Nanobody design against a peptidase inhibitor I36 protein from Spongiactinospora rosea

The surface this nanobody covers is made mostly of loops, with a few strand residues among them, and it mixes aromatic, polar and charged side chains. It belongs to a protein of peptidase inhibitor family I36 from Spongiactinospora rosea, and the sequence shown may be a single domain of that protein.

Target sequence: MRSTMKRAGLVAAALVAGLLTFPGTPNAFGGDCTHFGSPGYAQVYTDTTYGGDCFEWLNGHYNAALPSYVRYKVSSLRSWASKPGETVFLHSNRDGLTFQVVAGEAWAAVPGWFNDKADFAG

Starting nanobody: QVQLVESGGGLVQAGDSLRLSCAASGRTFDLTPMGWFRQAPGKERERVASIPLRRGRTDYADSVKGRFTISRDNAKRTLYLQMNTLKPEDTAVYYCAALARSSTIYWGQGTQVTVSS

Structure prediction before any mutation:
Amino acid sequence: MRSTMKRAGLVAAALVAGLLTFPGTPNAFGGDCTHFGSPGYAQVYTDTTYGGDCFEWLNGHYNAALPSYVRYKVSSLRSWASKPGETVFLHSNRDGLTFQVVAGEAWAAVPGWFNDKADFAG
Amino acid sequence: QVQLVESGGGLVQAGDSLRLSCAASGRTFDLTPMGWFRQAPGKERERVASIPLRRGRTDYADSVKGRFTISRDNAKRTLYLQMNTLKPEDTAVYYCAALARSSTIYWGQGTQVTVSS
Repeated sequence: MRSTMKRAGLVAAALVAGLLTFPGTPNAFGGDCTHFGSPGYAQVYTDTTYGGDCFEWLNGHYNAALPSYVRYKVSSLRSWASKPGETVFLHSNRDGLTFQVVAGEAWAAVPGWFNDKADFAG
Repeated sequence: QVQLVESGGGLVQAGDSLRLSCAASGRTFDLTPMGWFRQAPGKERERVASIPLRRGRTDYADSVKGRFTISRDNAKRTLYLQMNTLKPEDTAVYYCAALARSSTIYWGQGTQVTVSS
């Protein structure tokens, strides 16, 4: 398992049909992520090498089920956190698995035992 | 290799507007999000605004919402920041940044914005 490969890791505000979002609120739709560098966001992607749709949250500010557009589809991820101890946890509550992402870590491909299994972050 | 060059900074008075530009050159085809960051003396660099390449939404730091607008012209490879109702607290060096799919962040050299009261 590669847990140290580092490379250098929410919702669109859409007032369509009355949809309202707040900072930190999960995006109901897919799309690109836009938060990189500091402050440290976590980002999960539906395809390898940071491709496909992306969901992002500020480290420490999300503890909930992943939105449906990425749930059970996470294939790559990265954390832009820079401070030790700013750890992101991804869970497969369905399968009882946890994947830990340390500050600054990036995974161009999630390991096979966890690939496409994440359903919760927190 | 990507190069980013900011322009449009300067000294203005509180309440004034400025428009920053960032010209991108080199291998810009794999860039996806771009953003503006700023660093005031003695503070960490902070994100001001970010914009996706394709679909998604722009996002803003709370301190600039309603006053600043990020936009991009992909045909001209140029990123903009329209800064309205400037405050002394907006005084900083403003940096253009772009994220390549490889996770490399490209930074410009920065442009100084100084807002006097």

Residues are numbered sequentially along each chain, without an antibody numbering scheme, and CDR1, CDR2 and CDR3 are the nanobody's variable loops. All structures and outcomes here are computed predictions, and none has been measured. Each round edits the running best, initially the starting nanobody, and is compared with it.

Round 1. Pro33→Thr replaces a CDR1 proline that rests against the target's Thr34 and Phe36. The edit is predicted to impair binding severely and is dropped. The variant has no reliable docked position, so its contacts cannot be read. Proline restricts the backbone as well as supplying a nonpolar surface, and losing that restraint may be costly in this design.

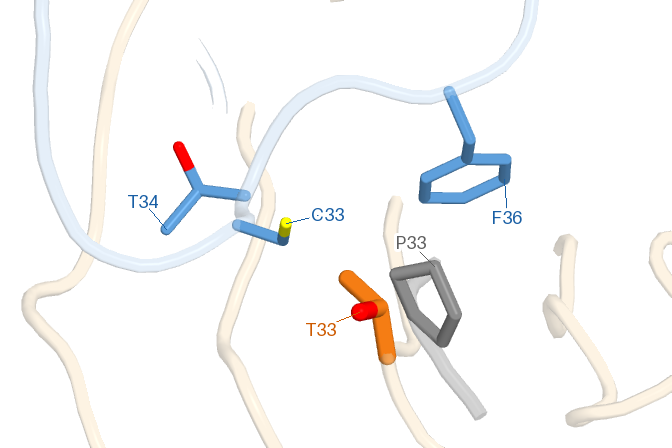
Pro33→Thr near the target's Cys33, Thr34 and Phe36, with the old side chain in gray, the new one in orange and target residues in blue. In every panel, a dashed line is a polar contact in that particular model; the description keeps to bonds found in a majority of the models.

Round 2. Pro33→Val puts a branched hydrocarbon in place of the same proline, beside the target's Thr34 and Phe36. This variant also underperforms badly in silico, with no dependable model of the complex. Valine resembles threonine in shape but lacks its hydroxyl, so polarity alone is unlikely to explain round 1. Pro33 stays.

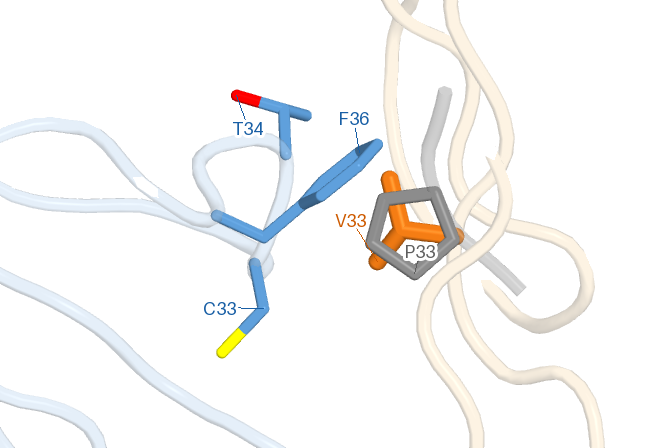
Pro33→Val with the target's Cys33, Thr34 and Phe36.

Round 3. Leu99→Phe changes a CDR3 leucine that contacts the target's Phe36, Arg78 and Trp80. The edit is predicted to weaken binding sharply, and leucine is retained. No trustworthy pose emerges. A rigid aromatic ring may fit poorly among these large target side chains, although there is no modelled interface to confirm a clash.

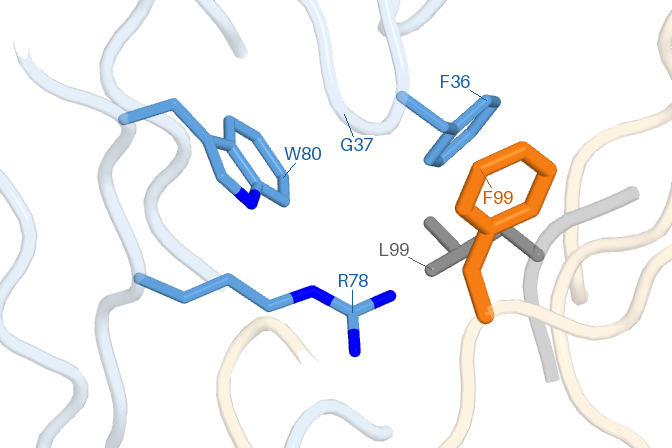
Leu99→Phe with the target's Phe36, Gly37, Arg78 and Trp80.

Round 4. Met34→Glu + Arg55→Leu + Asp59→Gln alters CDR1 and CDR2 together. The binder's Met34 only grazes the target's Phe36, and its Asp59 hydrogen-bonds to the target's His35. Its Arg55 lies along target residues Gly30 to Asp32, making hydrogen bonds to their backbone, and forms a salt bridge with the target's Asp53. The combination is predicted to impair binding greatly and is discarded. The complex cannot be modelled with confidence. Removing the salt bridge and placing a charge at a usually buried position, 34, are both plausible causes, but they cannot be separated.

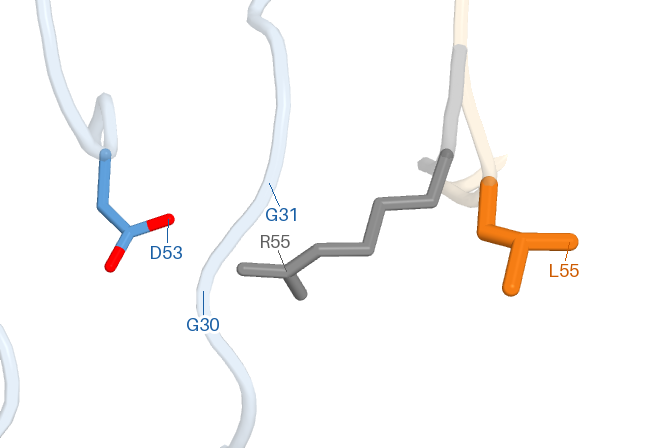
Arg55→Leu near the target's Gly30, Gly31 and Asp53, with the variant laid onto the earlier design's pose.

Round 5. Pro33→Val + Pro52→Asn + Arg57→Ser removes two prolines and an arginine. Pro33 lies against the target's Thr34 and Phe36, Pro52 against its Asp32 and Thr34, and Arg57 makes only glancing contact with its Thr21 and Thr34. The set is predicted to strengthen binding greatly and becomes the running best. Val33 keeps the proline's partners, Asn52 hydrogen-bonds to the backbone of the target's Cys33, and Ser57 hydrogen-bonds to the target's Asp32. The binder's Arg55 gains a salt bridge to that aspartate, and its Arg54 settles against the target's Gly52 and Asp53, while its Leu99 leaves the target's Trp80. Since Val33 alone fares badly in round 2, its effect evidently depends on the accompanying edits. The new CDR2 polar contacts probably contribute, but no single edit can take the credit.

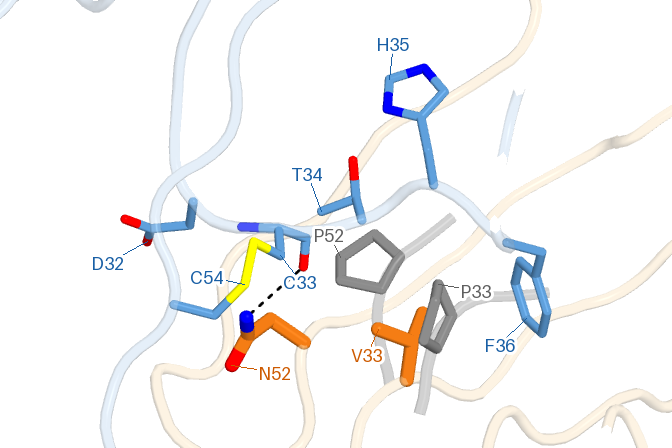
Pro33→Val and Pro52→Asn with the target's Asp32, Cys33, Thr34, His35, Phe36 and Cys54.

Round 6. Phe29→Asp exchanges a CDR1 aromatic residue that has no persistent contact with the target. Predicted binding is essentially unchanged, and the edit is not kept. Aspartate makes no lasting contact either, which probably explains why such a large chemical change matters so little.

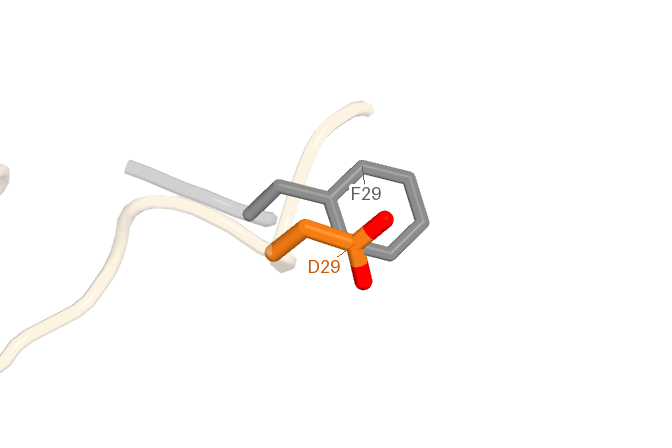
Phe29→Asp, with no target residue close enough to be drawn.

Round 7. Val33→Leu + Arg55→Tyr + Ser57→His brings in a longer aliphatic chain and two rings. Val33 contacts the target's Thr34 and Phe36, Arg55 pairs with its Asp32 and leans on its Tyr69, and Ser57 hydrogen-bonds to Asp32. The variant underperforms in silico and is set aside. Leu33 and His57 preserve their predecessors' contacts, whereas Tyr55 touches Asp32 without a salt bridge and no longer reaches Tyr69. The binder's Arg54 also loses its salt bridge to the target's Asp53. The lost charge pairs may outweigh new contacts with the target's His35 and Trp80, though the edits share the outcome.

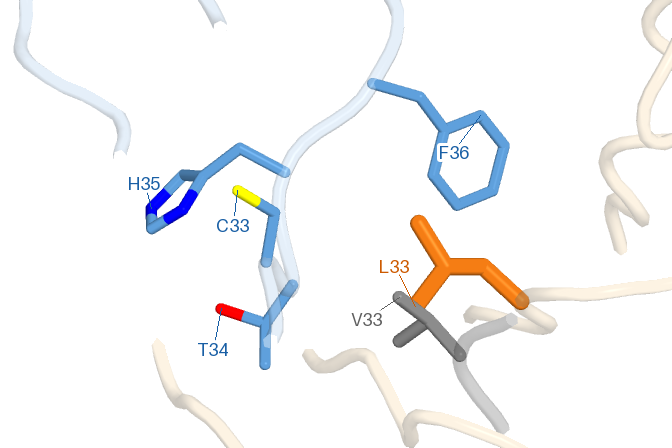
Val33→Leu with the target's Cys33, Thr34, His35 and Phe36.

Round 8. Val33→Asp introduces a charge where valine meets the target's Thr34 and Phe36. A large loss of binding is predicted, so valine remains. The variant finds no credible placement on the target. A carboxylate pressed against a phenyl ring would give up water without gaining a suitable partner, which is a likely reason.

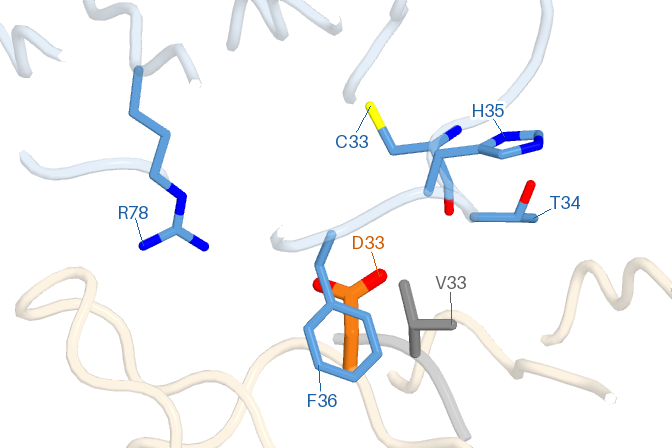
Val33→Asp with the target's Cys33, Thr34, His35, Phe36 and Arg78.

Round 9. Asn52→Phe + Ala98→Tyr + Leu99→Met edits CDR2 and CDR3. Asn52 hydrogen-bonds to the backbone of the target's Cys33, while Ala98 brushes the target's Phe36 and Leu99 sits against it. Together the edits are predicted to weaken binding, and none is kept. Phe52 touches the target's Asp32, Cys33 and Cys54 but cannot make the hydrogen bond. Tyr98 and Met99 meet Phe36 much as the old residues do. The missing bond is the most visible explanation, though this round does not isolate it.

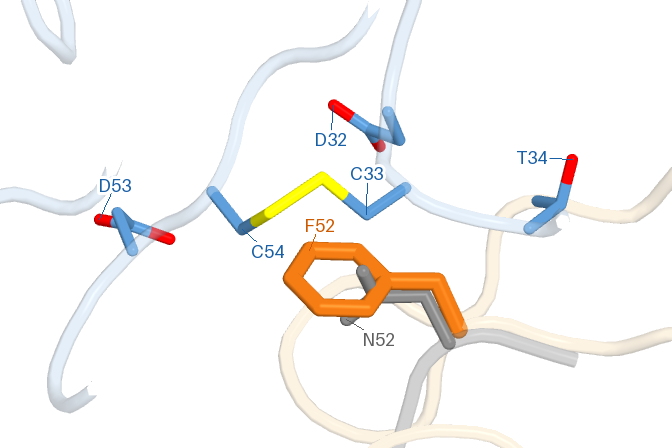
Asn52→Phe with the target's Asp32, Cys33, Thr34, Asp53 and Cys54.

Round 10. Ser103→Gly removes a CDR3 side chain that hydrogen-bonds to the target's Arg78. The variant performs about equally in silico, and the running best stands. Gly103 scarcely reaches Arg78, but the backbone of the binder's Ser102 now bonds to it. The serine's hydrogen bond therefore appears replaceable.

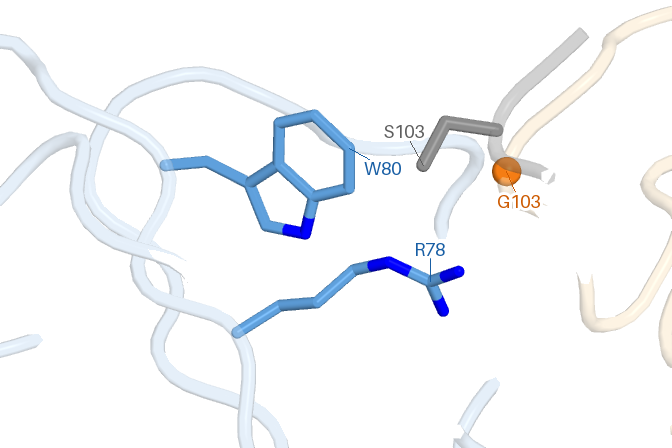
Ser103→Gly with the target's Arg78 and Trp80.

Round 11. Ser102→Asp places an acid at a CDR3 position that only skims the target's Arg78. The edit leaves predicted binding about level and is not adopted. Asp102 remains just as marginal and forms no salt bridge. Opposite charges seem to offer little when the loop does not hold them in a pairing geometry.

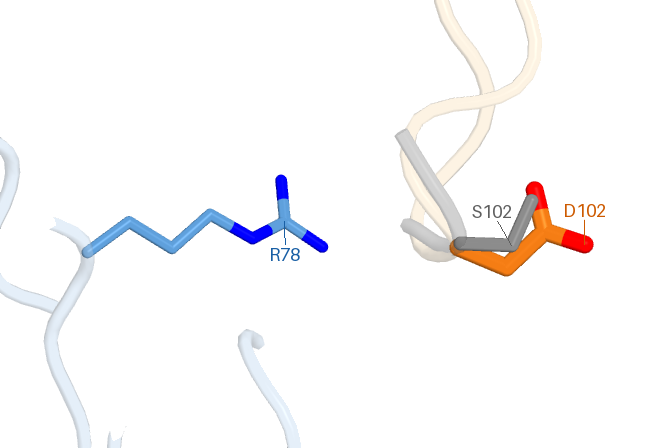
Ser102→Asp with the target's Arg78.

Round 12. Ser103→Pro returns to the serine that hydrogen-bonds to the target's Arg78. This edit is predicted to improve binding and joins the running best. Pro103 has little contact with Arg78, and the gains appear elsewhere: the binder's Thr32 meets the target's Cys54, its Val33 meets Cys33, and its framework Arg47 meets Phe36. Glycine also gives up the hydrogen bond but brings no benefit, so proline may act by stiffening CDR3 in a shape that seats the rest of the binder better.

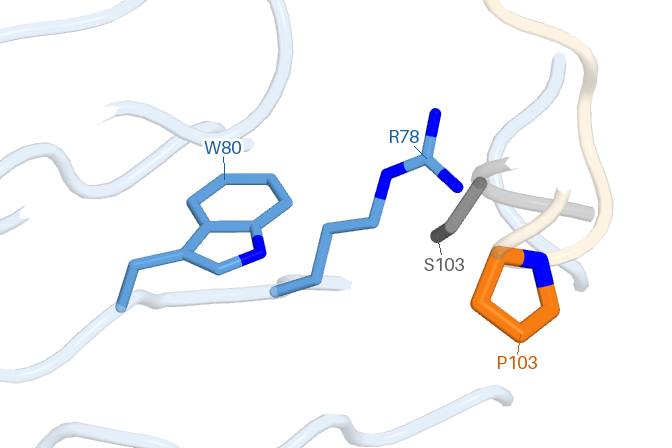
Ser103→Pro with the target's Arg78 and Trp80.

Round 13. Arg55→Phe changes, on its own, the CDR2 arginine that forms a salt bridge with the target's Asp32 and lies against its Tyr69. It is predicted to impair binding strongly, and arginine stays. Phe55 still touches Asp32 but has no charge to pair with it. The binder shifts, gaining contacts with the target's His35 and Trp80 while losing those acquired in round 12. Consistent with rounds 4 and 7, the arginine appears to anchor CDR2 on an acidic patch.

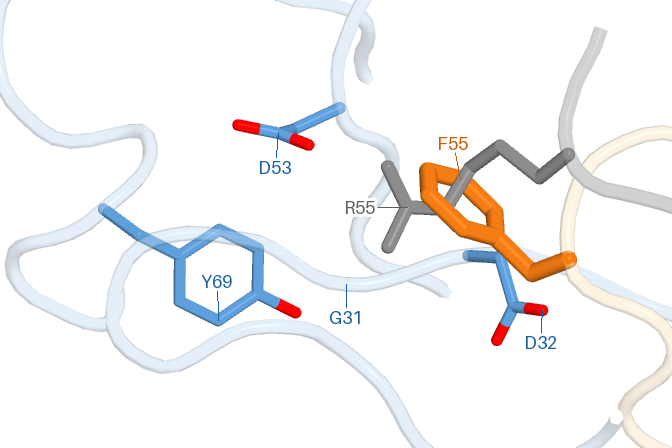
Arg55→Phe with the target's Gly31, Asp32, Asp53 and Tyr69.

Round 14. Arg101→Asp reverses a charge in CDR3. The arginine hydrogen-bonds to the backbone of the target's Thr48 and Thr49 and lies along its Tyr50 and Gly51, while its own backbone bonds to the target's Arg78. Predicted binding hardly moves, and the running best is unchanged. Asp101 retains only faint contact with Thr49 and Tyr50. The binder's Thr32 and Arg47 also lose contacts, while its Ser50 gains one with the target's Phe36. The contacts do not explain why these losses cost so little.

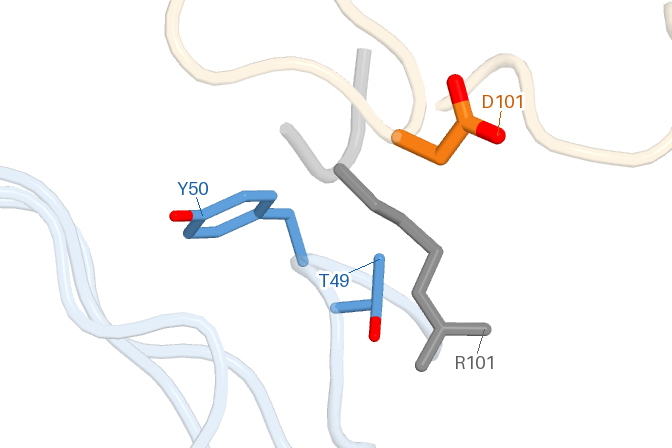
Arg101→Asp near the target's Thr49 and Tyr50, with the old binder laid onto the new pose.

Round 15. Val33→Ile + Gly35→Ala + Arg55→Asp enlarges two CDR1 residues and reverses a CDR2 charge. Val33 contacts the target's Cys33, Thr34 and Phe36, Gly35 lies at the edge of Phe36, and Arg55 engages the target's Asp32 and Tyr69. The variant underperforms by a wide margin in silico and is dropped. No convincing complex is obtained. Asp55 would face the target's Asp32 with a like charge, making repulsion a reasonable suspect, but crowding near Phe36 could also contribute.

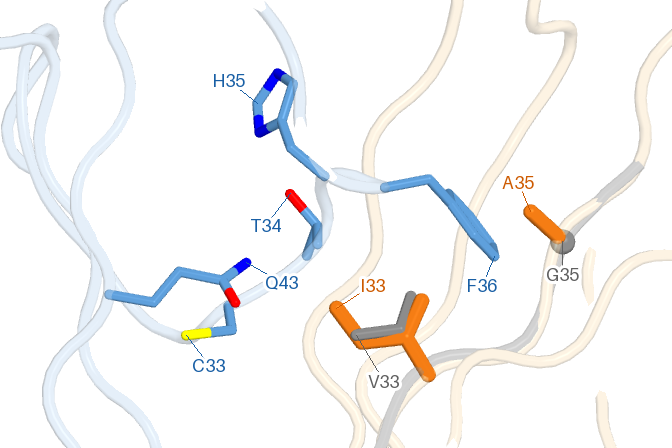
Val33→Ile and Gly35→Ala near the target's Cys33, Thr34, His35, Phe36 and Gln43, with the variant laid onto the earlier design's pose.

Round 16. Thr32→Pro replaces a CDR1 threonine that touches the target's Cys54. The variant outperforms the running best in silico and takes its place. Pro32 rests against the target's Tyr45 instead. Proline rings often sit well on aromatic faces, and the added backbone restraint may also steady the neighbouring Val33 of the binder.

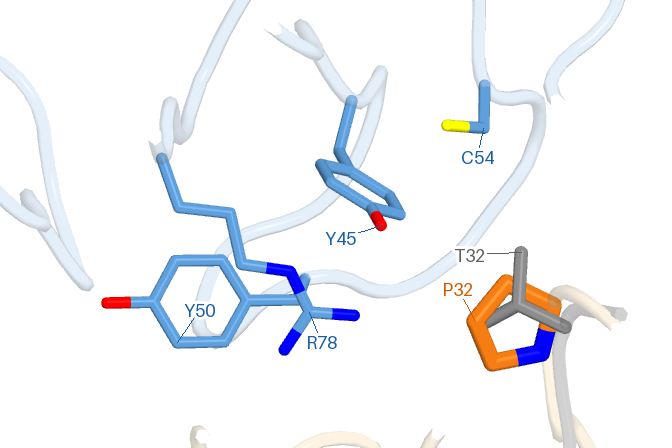
Thr32→Pro with the target's Tyr45, Tyr50, Cys54 and Arg78.

Round 17. Met34→Trp enlarges a CDR1 residue that has only slight contact with the target's Phe36. The edit is predicted to weaken binding, so methionine is kept. Trp34 gains no closer contact, and the binder's Arg101 loses its hydrogen bond to the backbone of the target's Thr48. Round 14 suggests that this bond matters little. Position 34 usually points into the nanobody core, so the bulky ring may instead disturb the support for the loops.

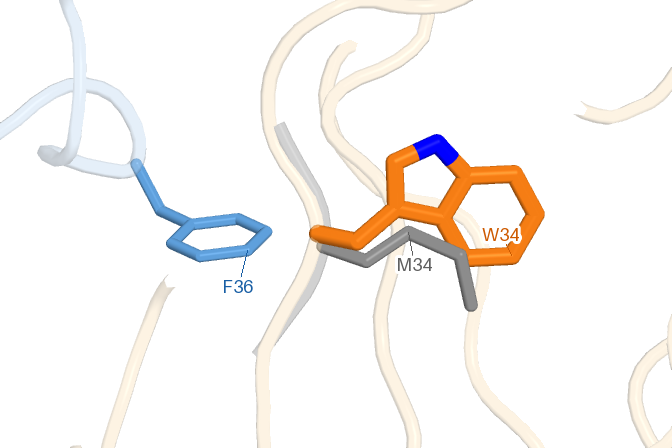
Met34→Trp with the target's Phe36.

The best design overall is the one from round 16, which carries Thr32→Pro + Pro33→Val + Pro52→Asn + Arg57→Ser + Ser103→Pro. It far outperforms the starting nanobody in silico, and its interface is modelled with confidence.

Final nanobody: QVQLVESGGGLVQAGDSLRLSCAASGRTFDLPVMGWFRQAPGKERERVASINLRRGSTDYADSVKGRFTISRDNAKRTLYLQMNTLKPEDTAVYYCAALARSPTIYWGQGTQVTVSS

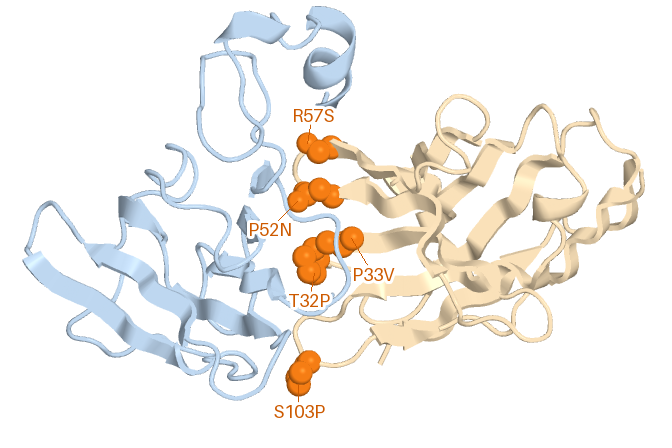
The whole final complex, with the target in pale blue, the binder in pale orange and the side chains that differ from the start as orange spheres.

The predictions favor a binder that surrounds the target's Phe36 with a largely nonpolar surface. Here the binder's Val33, Phe37, Arg47, Ala97, Leu99 and Ile105 provide it, and Pro32 extends the contact to the target's Tyr45. Moderate size and fit seem to matter more than bulk. Aspartate at binder position 33, phenylalanine at 99 and tryptophan at 34 are each disfavored, and valine at 33 is favored only in company with the CDR2 edits.

The target's acidic loop region calls for positive charge and small polar side chains. The binder's Arg55 pairs with Asp32 and its Arg54 with Asp53, while its Ser57 bonds to Asp32 and its Asn52 and Ser50 to the backbone of Cys33 and Thr34. Every variant that replaces Arg55 is predicted to bind worse, so aromatic, aliphatic and acidic residues there are best avoided. Near the target's Arg78, the predictions favor CDR3 backbone hydrogen bonds and a proline at binder position 103, whereas an acid at 101 or 102 brings no predicted gain.